A proline sits partway along a helix of 5-carboxymethyl-2-hydroxymuconate isomerase from Chitinimonas, its ring exposed among alanines, a valine and an isoleucine. This is the surface our nanobody faces. Every verdict on binding here comes from a predicted interface score, and the structures too are computed, not measured.

Target: MPHITLEYSDNLPDQPDFRALFAELHQALVSLGDVQVNDIKSRAIKLTDWYAGDGNPRHAFVHLKLYFINRRTDEFKRRALAVMQPIVAAHYATSLNERDCQLCFELVDIQGDYYAKIVSN

Starting nanobody: EVQLVESGGGLVKPGGSLRLSCAASGFTDDYYMMAWFRQAPGKEREFVSAIVVENYFKYADSVKGRFTISRDNAKNSLYLQMNSLRAEDTAVYYCARLRLDSSFSLRRGKFYWGQGTLVTVSS

Predicted complex (target, then binder):
Amino acid sequence: MPHITLEYSDNLPDQPDFRALFAELHQALVSLGDVQVNDIKSRAIKLTDWYAGDGNPRHAFVHLKLYFINRRTDEFKRRALAVMQPIVAAHYATSLNERDCQLCFELVDIQGDYYAKIVSN
Amino acid sequence: EVQLVESGGGLVKPGGSLRLSCAASGFTDDYYMMAWFRQAPGKEREFVSAIVVENYFKYADSVKGRFTISRDNAKNSLYLQMNSLRAEDTAVYYCARLRLDSSFSLRRGKFYWGQGTLVTVSS
């Protein structure tokens, strides 16, 4: 833990290099302190069946969910969301310019008692 | 009051170089992205390059290897070094900054734009 899930509508003109994007996001989270880079797992999910707002074809979106075990302060959570936003915006700059595009960021708290991880030796 | 002012545009021959500058003032946000866009006559504005805190860079495919984005945080300035210029690089170049609101929500984030500086690449 943490986990990042990035979902995006399939009408965006940007095609990010997701390996580069996630590497940048991982380093940004590590810079906050109390985050180990090797604990972070990220994935991107392309959406082909979606509907936004009133259905205008210029609507587009990206939804990033960041999962953390619920032991962080509100200040840490705000900083985590804030440090990721400009990085994602840079990867979607054309989409922000050419579409009615929203980049949405959400931190999801996980109860530590209901999270488990098995690691290899 | 927030302001972005571009400079450094001009007339240059193909293969030449120019360095654009963008002075930013009035911004107090800690987490931001700055970018260059350009608009050629009769075309829509297009993305050129972006920079984020910690020196993360993005470039449009058409300018990779020729253009370099940088900034000087002490001078609150953004730069675009343009080398190996081509006729198709002729455009008005705009400095842009994505400003987050005080709640750190991109729902209200907005690009702020400079007035532009003209670059003409012609023989």
């Amino acid at each position: 833990m943490p986990h990042i899930t990035l979902e995006y509508s399939d009408n965006l003109p940007d095609q990010p290099d997701f390996r580069a994007l996630f590497a940048e996001l991982h380093q940004a989270l590590v810079s906050l302190g109390d985050v180990q880079v090797n604990d972070i797992k990220s994935r991107a999910i392309k959406l082909t069946d979606w509907y936004a707002g009133d259905g205008n074809p210029r609507h587009a979106f990206v939804h990033l969910k960041l999962y953390f075990i619920n032991r962080r302060t509100d200040e840490f959570k705000r900083r985590a969301l804030a440090v990721m936003q400009p990085i994602v915006a840079a990867h979607y700059a054309t989409s922000l310019n050419e579409r009615d595009c929203q980049l949405c960021f959400e931190l999801v708290d996980i109860q530590g008692d209901y999270y488990a991880k098995i690691v290899s030796n | 009051e927030v302001q972005l002012v571009e400079s450094g545009g001009g007339l240059v021959k193909p293969g030449g170089s120019l360095r654009l500058s963008c002075a930013a003032s009035g911004f107090t946000d800690d987490y931001y992205m700055m970018a260059w866009f350009r608009q050629a006559p009769g075309k829509e504005r297009e993305f050129v390059s972006a920079i984020v805190v910690e020196n993360y860079f993005k470039y449009a495919d058409s300018v990779k290897g020729r253009f370099t984005i940088s900034r000087d945080n002490a001078k609150n300035s953004l730069y675009l070094q343009m080398n190996s210029l081509r006729a198709e690089d002729t455009a008005v170049y705009y400095c842009a900054r994505l400003r987050l609101d005080s709640s750190f929500s991109l729902r209200r984030g907005k690009f702020y734009w400079g007035q532009g500086t003209l670059v003409t690449v012609s023989s």

Numbering is sequential along each chain, with no antibody scheme. The proline is target Pro86, contacted by binder Met33 in CDR1, Val52 in CDR2 and Leu100 in CDR3. Each mutant is made from and compared with the current lead, initially the starting nanobody.

## Val52 to Ile

Changing Val52 to Ile gives a mutant that is far inferior by the score. Valine rests against target Pro86 and Ile87, while the mutant has no reliably predicted placement. Isoleucine adds just one carbon, which suggests a tight fit.

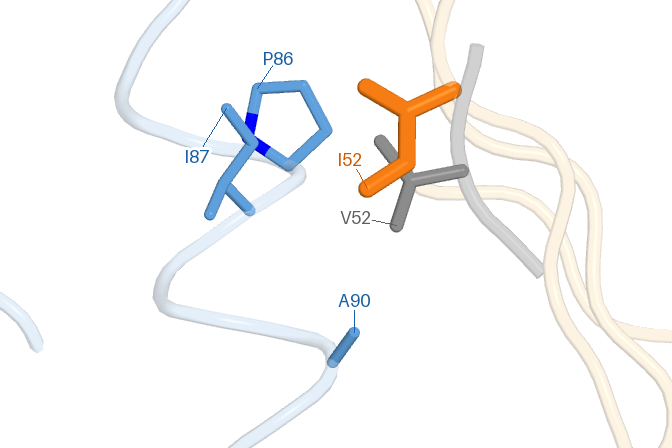
Val52 to Ile, with the old side chain gray, the new one orange, and target Pro86, Ile87 and Ala90 blue. The close-ups each come from a single predicted structure, whose polar contacts are dashed; the discussion ignores those that don't recur across predictions.

## Tyr31 to Asp

In CDR1, Tyr31 to Asp is inferior by a wide margin. The tyrosine covers target Ala82 and Val83, and with aspartate no trustworthy complex emerges. A short, charged side chain probably suits those nonpolar residues poorly.

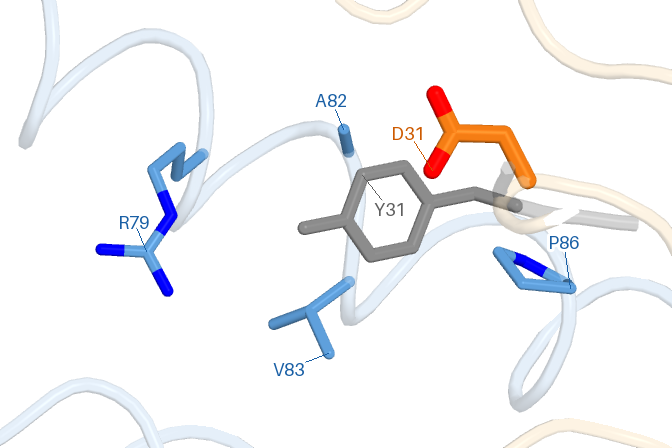
Tyr31 to Asp, overlaid on the lead's pose beside target Arg79, Ala82, Val83 and Pro86.

## Val52 to Leu

Val52 to Leu scores as greatly inferior. Valine's fit against target Pro86 and Ile87 gives way to an uncertain pose. Leucine is also hydrophobic but reaches farther, so shape is the likely problem.

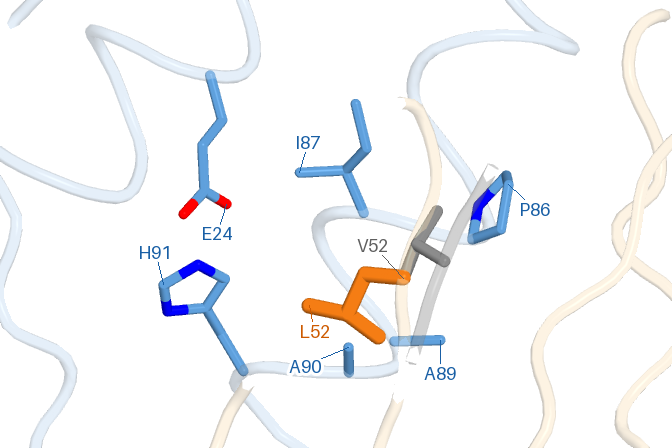
Val52 to Leu, overlaid on the lead's pose near target Pro86, Ile87 and Ala90.

## Leu98 to Val

With Leu98 to Val in CDR3, the design is far inferior. Leucine reaches target Ala89. The shorter valine might leave a gap or reshape the loop, but the mutant's placement is too doubtful to tell.

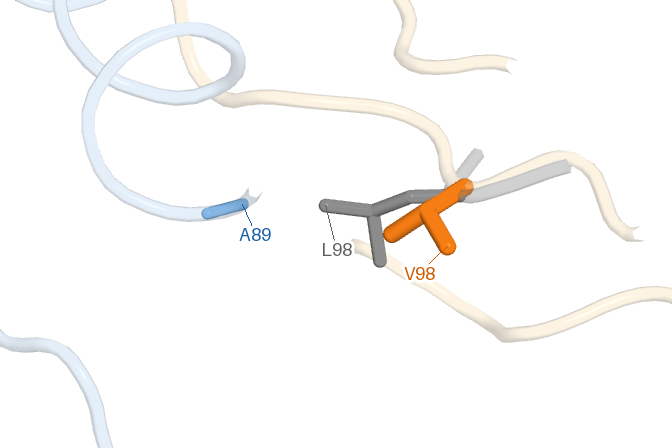
Leu98 to Val, overlaid on the lead's pose beside target Ala89.

## Tyr31 to Lys

By the score, Tyr31 to Lys is much inferior. A flexible, positive side chain replaces the ring on target Ala82 and Val83, and no dependable pose results. Neither sign of charge seems welcome.

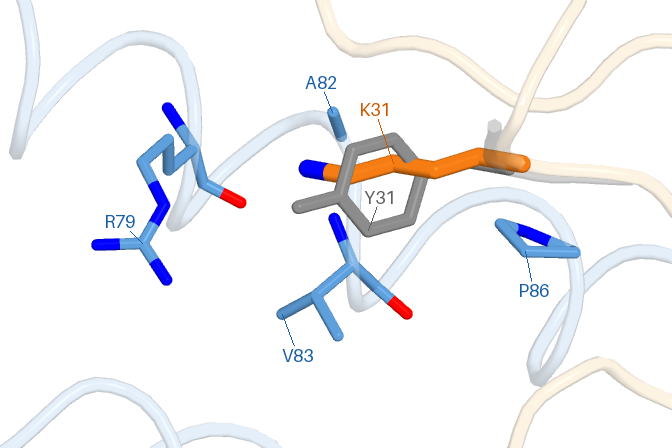
Tyr31 to Lys, overlaid on the lead's pose near target Arg79, Ala82 and Val83.

## Tyr31 to Asn

Tyr31 to Asn also proves far inferior. Tyrosine's contact with target Ala82 and Val83 has no clear replacement, as the pose is unresolved. Since asparagine is neutral, lost nonpolar surface may explain these results better than charge alone.

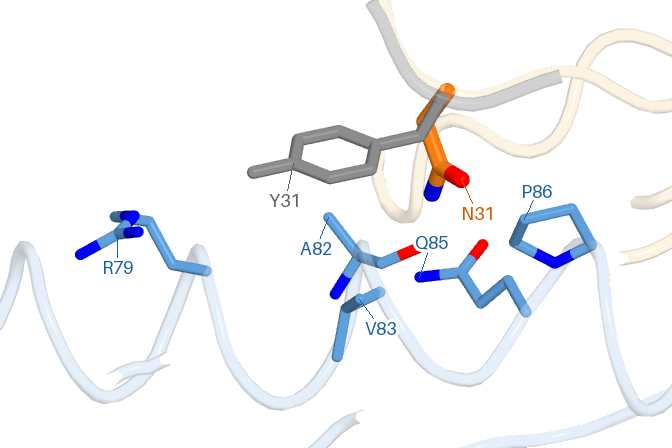
Tyr31 to Asn, overlaid on the lead's pose near target Ala82, Val83 and Pro86.

## Positions 31 and 111

Combining Tyr31 to Asp with Phe111 to Ala yields a greatly inferior mutant. It removes one ring from target Ala82 and Val83 and another, in CDR3, from target Leu96, leaving no credible placement. Aspartate was already very costly alone, so alanine's share is unknown.

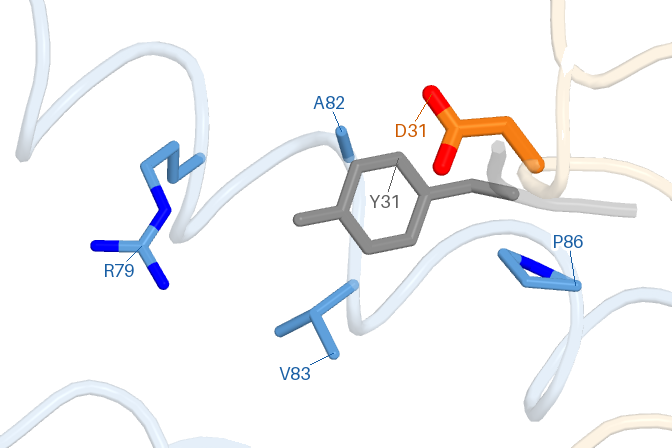
Tyr31 to Asp, overlaid on the lead's pose beside target Arg79, Ala82 and Val83.

## Positions 32 and 111

Tyr32 to Ile with Phe111 to Val is far inferior by the score. In the lead, Tyr32 of CDR1 only grazes target Pro86, while Phe111 lies against target Leu96. The mutant cannot be placed with confidence. Valine may be too short to cover Leu96, though either change could be responsible.

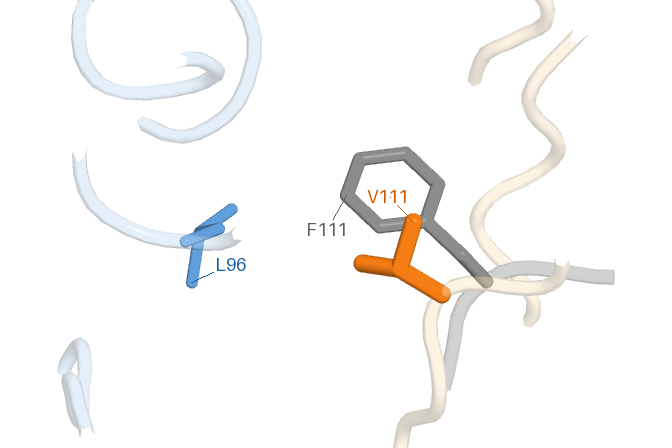
Phe111 to Val beside target Leu96.

## Positions 31 and 56

The score rates Tyr31 to Asp plus Tyr56 to Leu as much inferior. Tyr56 in CDR2 normally leans on target Glu24 and Ile87, bridging two helices, while Tyr31 covers target Ala82 and Val83. With the new pose uncertain and aspartate present, leucine cannot be judged separately.

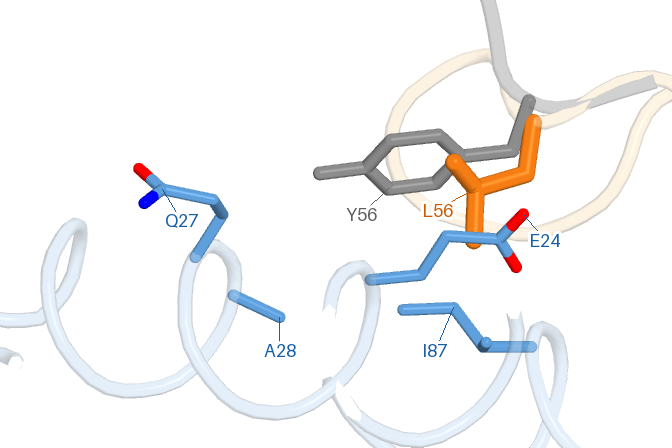
Tyr56 to Leu, overlaid on the lead's pose near target Glu24, Gln27, Ala28 and Ile87.

## Positions 31 and 55

Tyr31 to Ile with Asn55 to Arg is superior by the score, and both changes pass into the current lead. Ile31 keeps the contacts with target Ala82 and Val83 and adds Arg79 and Pro86. In CDR2, Asn55 had no consistent partner, and Arg55 merely brushes target Gln27. Elsewhere, binder Leu98 gains target Pro86 and binder Met33 loses target Ala89.

A branched hydrocarbon plausibly fits this nonpolar stretch of helix, unlike the polar replacements at 31. Still, neither change is tested alone, so the credit belongs to the pair.

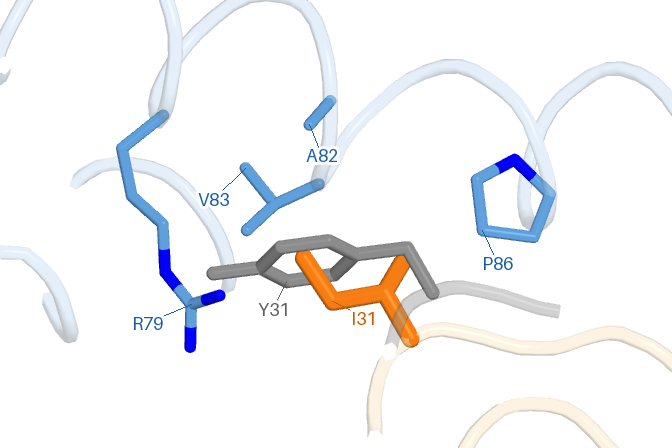
Tyr31 to Ile among target Arg79, Ala82, Val83 and Pro86.

## Positions 31 and 52

Ile31 to Lys with Val52 to Trp is far inferior to the current lead. Both old side chains touch target Pro86 and its neighbors, and the mutant finds no convincing pose. Charge at 31 and crowding at 52 could each contribute.

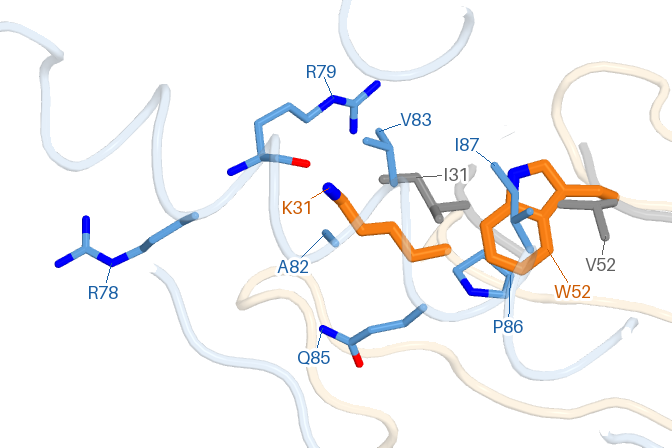
Val52 to Trp and Ile31 to Lys, overlaid on the lead's pose near target Arg79, Val83, Pro86 and Ile87.

## Val53 to Phe

In CDR2, Val53 to Phe scores as superior and becomes part of the current lead. Valine made no lasting contact, whereas phenylalanine lies across target Val83, Pro86 and Ile87. The ring probably helps by burying hydrophobic surface that valine could not reach. Meanwhile, binder Met33 regains target Ala89, and binder Leu98 gives up Pro86.

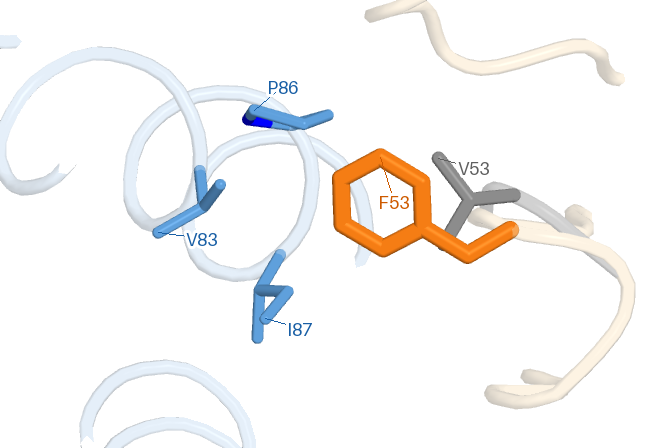
Val53 to Phe with target Val83, Pro86 and Ile87.

## Positions 32 and 107

Together, Tyr32 to Ile and Arg107 to Tyr are inferior by the score. Ile32 presses on target Pro86, which tyrosine only skimmed. In CDR3, Arg107 had no regular partner, but Tyr107 hydrogen bonds to target Gln85 and nestles against it, Leu103 and Phe105. Binder Leu98 also regains Pro86.

However, binder Ile31 loses target Ala82 and Pro86. That loss may outweigh the gains, a reminder to check the whole interface when new contacts appear.

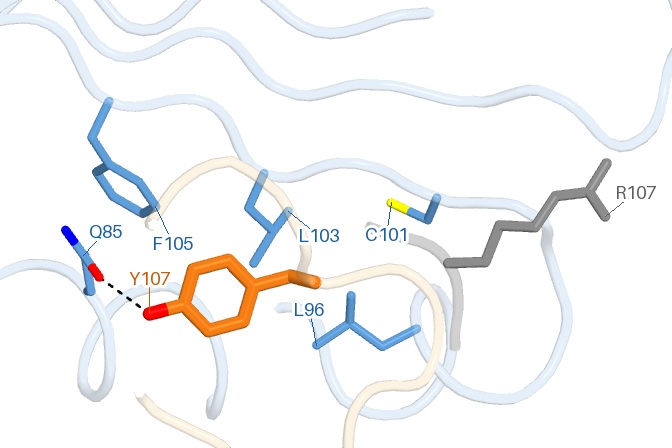
Arg107 to Tyr, with the old binder overlaid on the new pose, near target Gln85, Leu103 and Phe105.

## Positions 52 and 98

Val52 to Trp plus Leu98 to Tyr makes a far inferior mutant. In the current lead, Val52 sits on target Pro86 and Ile87, and Leu98 just reaches target Ala89. The larger rings may crowd the interface, though there is no reliable pose to confirm it.

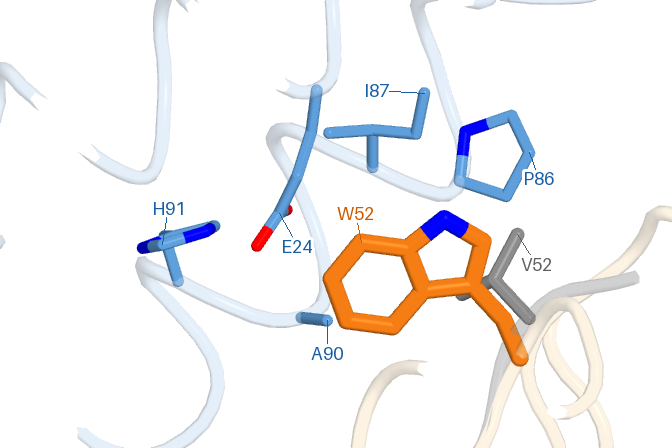
Val52 to Trp near target Glu24, Pro86, Ile87, Ala90 and His91.

## Ser105 to Asn

Changing the binder's Ser105 to Asn leaves the score about level, so the current lead stays. This CDR3 serine has no stable contact, and asparagine only grazes target Gln102. A close approach between two negative charges, binder Glu44 and target Glu98, disappears without evident benefit.

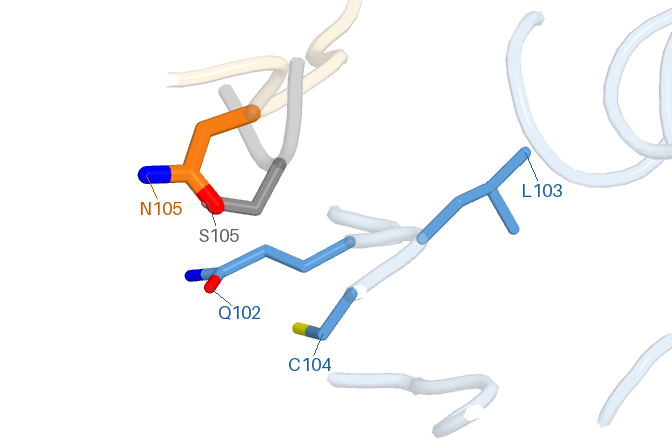
Ser105 to Asn beside target Gln102, Leu103 and Cys104.

## Positions 53 and 104

Phe53 to Leu with Phe104 to Arg comes out inferior. Leu53 keeps target Pro86 and Ile87 but loses Val83, while binder position 104 in CDR3 makes no persistent contact either way. Binder Asp30 gains a salt bridge to target Arg79, and binder Tyr56 a hydrogen bond to the backbone of target Glu24. These polar gains may not repay the lost hydrophobic cover, though an indirect effect of Arg104 remains possible.

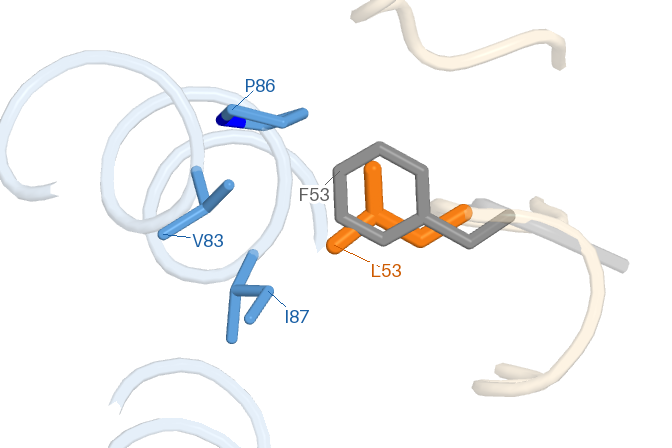
Phe53 to Leu with target Val83, Pro86 and Ile87.

## What this target wants

The best design carries Tyr31 to Ile, Asn55 to Arg and Val53 to Phe. It is far superior to the start by the score, and its interface is predicted with moderate confidence.

Final nanobody: EVQLVESGGGLVKPGGSLRLSCAASGFTDDIYMMAWFRQAPGKEREFVSAIVFERYFKYADSVKGRFTISRDNAKNSLYLQMNSLRAEDTAVYYCARLRLDSSFSLRRGKFYWGQGTLVTVSS

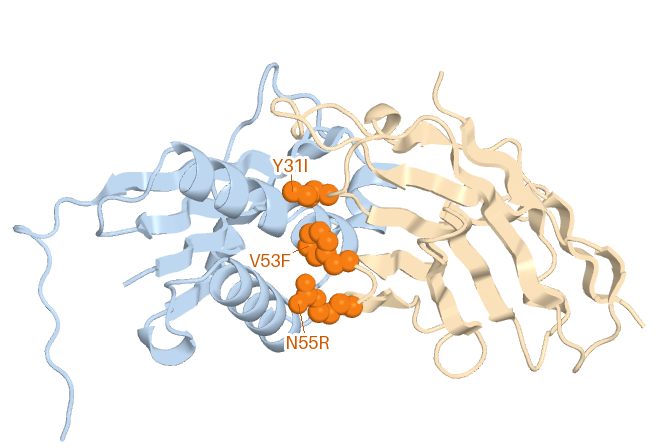
The whole final complex, with the target pale blue, the binder pale orange and the side chains that differ from the start as orange spheres.

The predictions favor a closely fitted hydrophobic collar around target Pro86: isoleucine at binder position 31, a compact valine at 52, an aromatic ring at 53 and leucine at 100. Around it, binder Met33 covers target Ala89 and Ala90, binder Tyr56 spans target Glu24 and Ile87, and binder Lys58 meets target His91. Farther along the helix, binder Phe47, Phe111 and Phe37 rest on target Ala93, Leu96 and Asn97 respectively, and framework Arg45 hydrogen bonds to Asn97. Most of these supporting positions were never varied.

The predictions disfavor Asp, Asn or Lys at 31, larger side chains at 52, and trimming Leu98 to valine. They also suggest caution about new polar contacts that come at the cost of packing on target Ala82, Val83 and Pro86.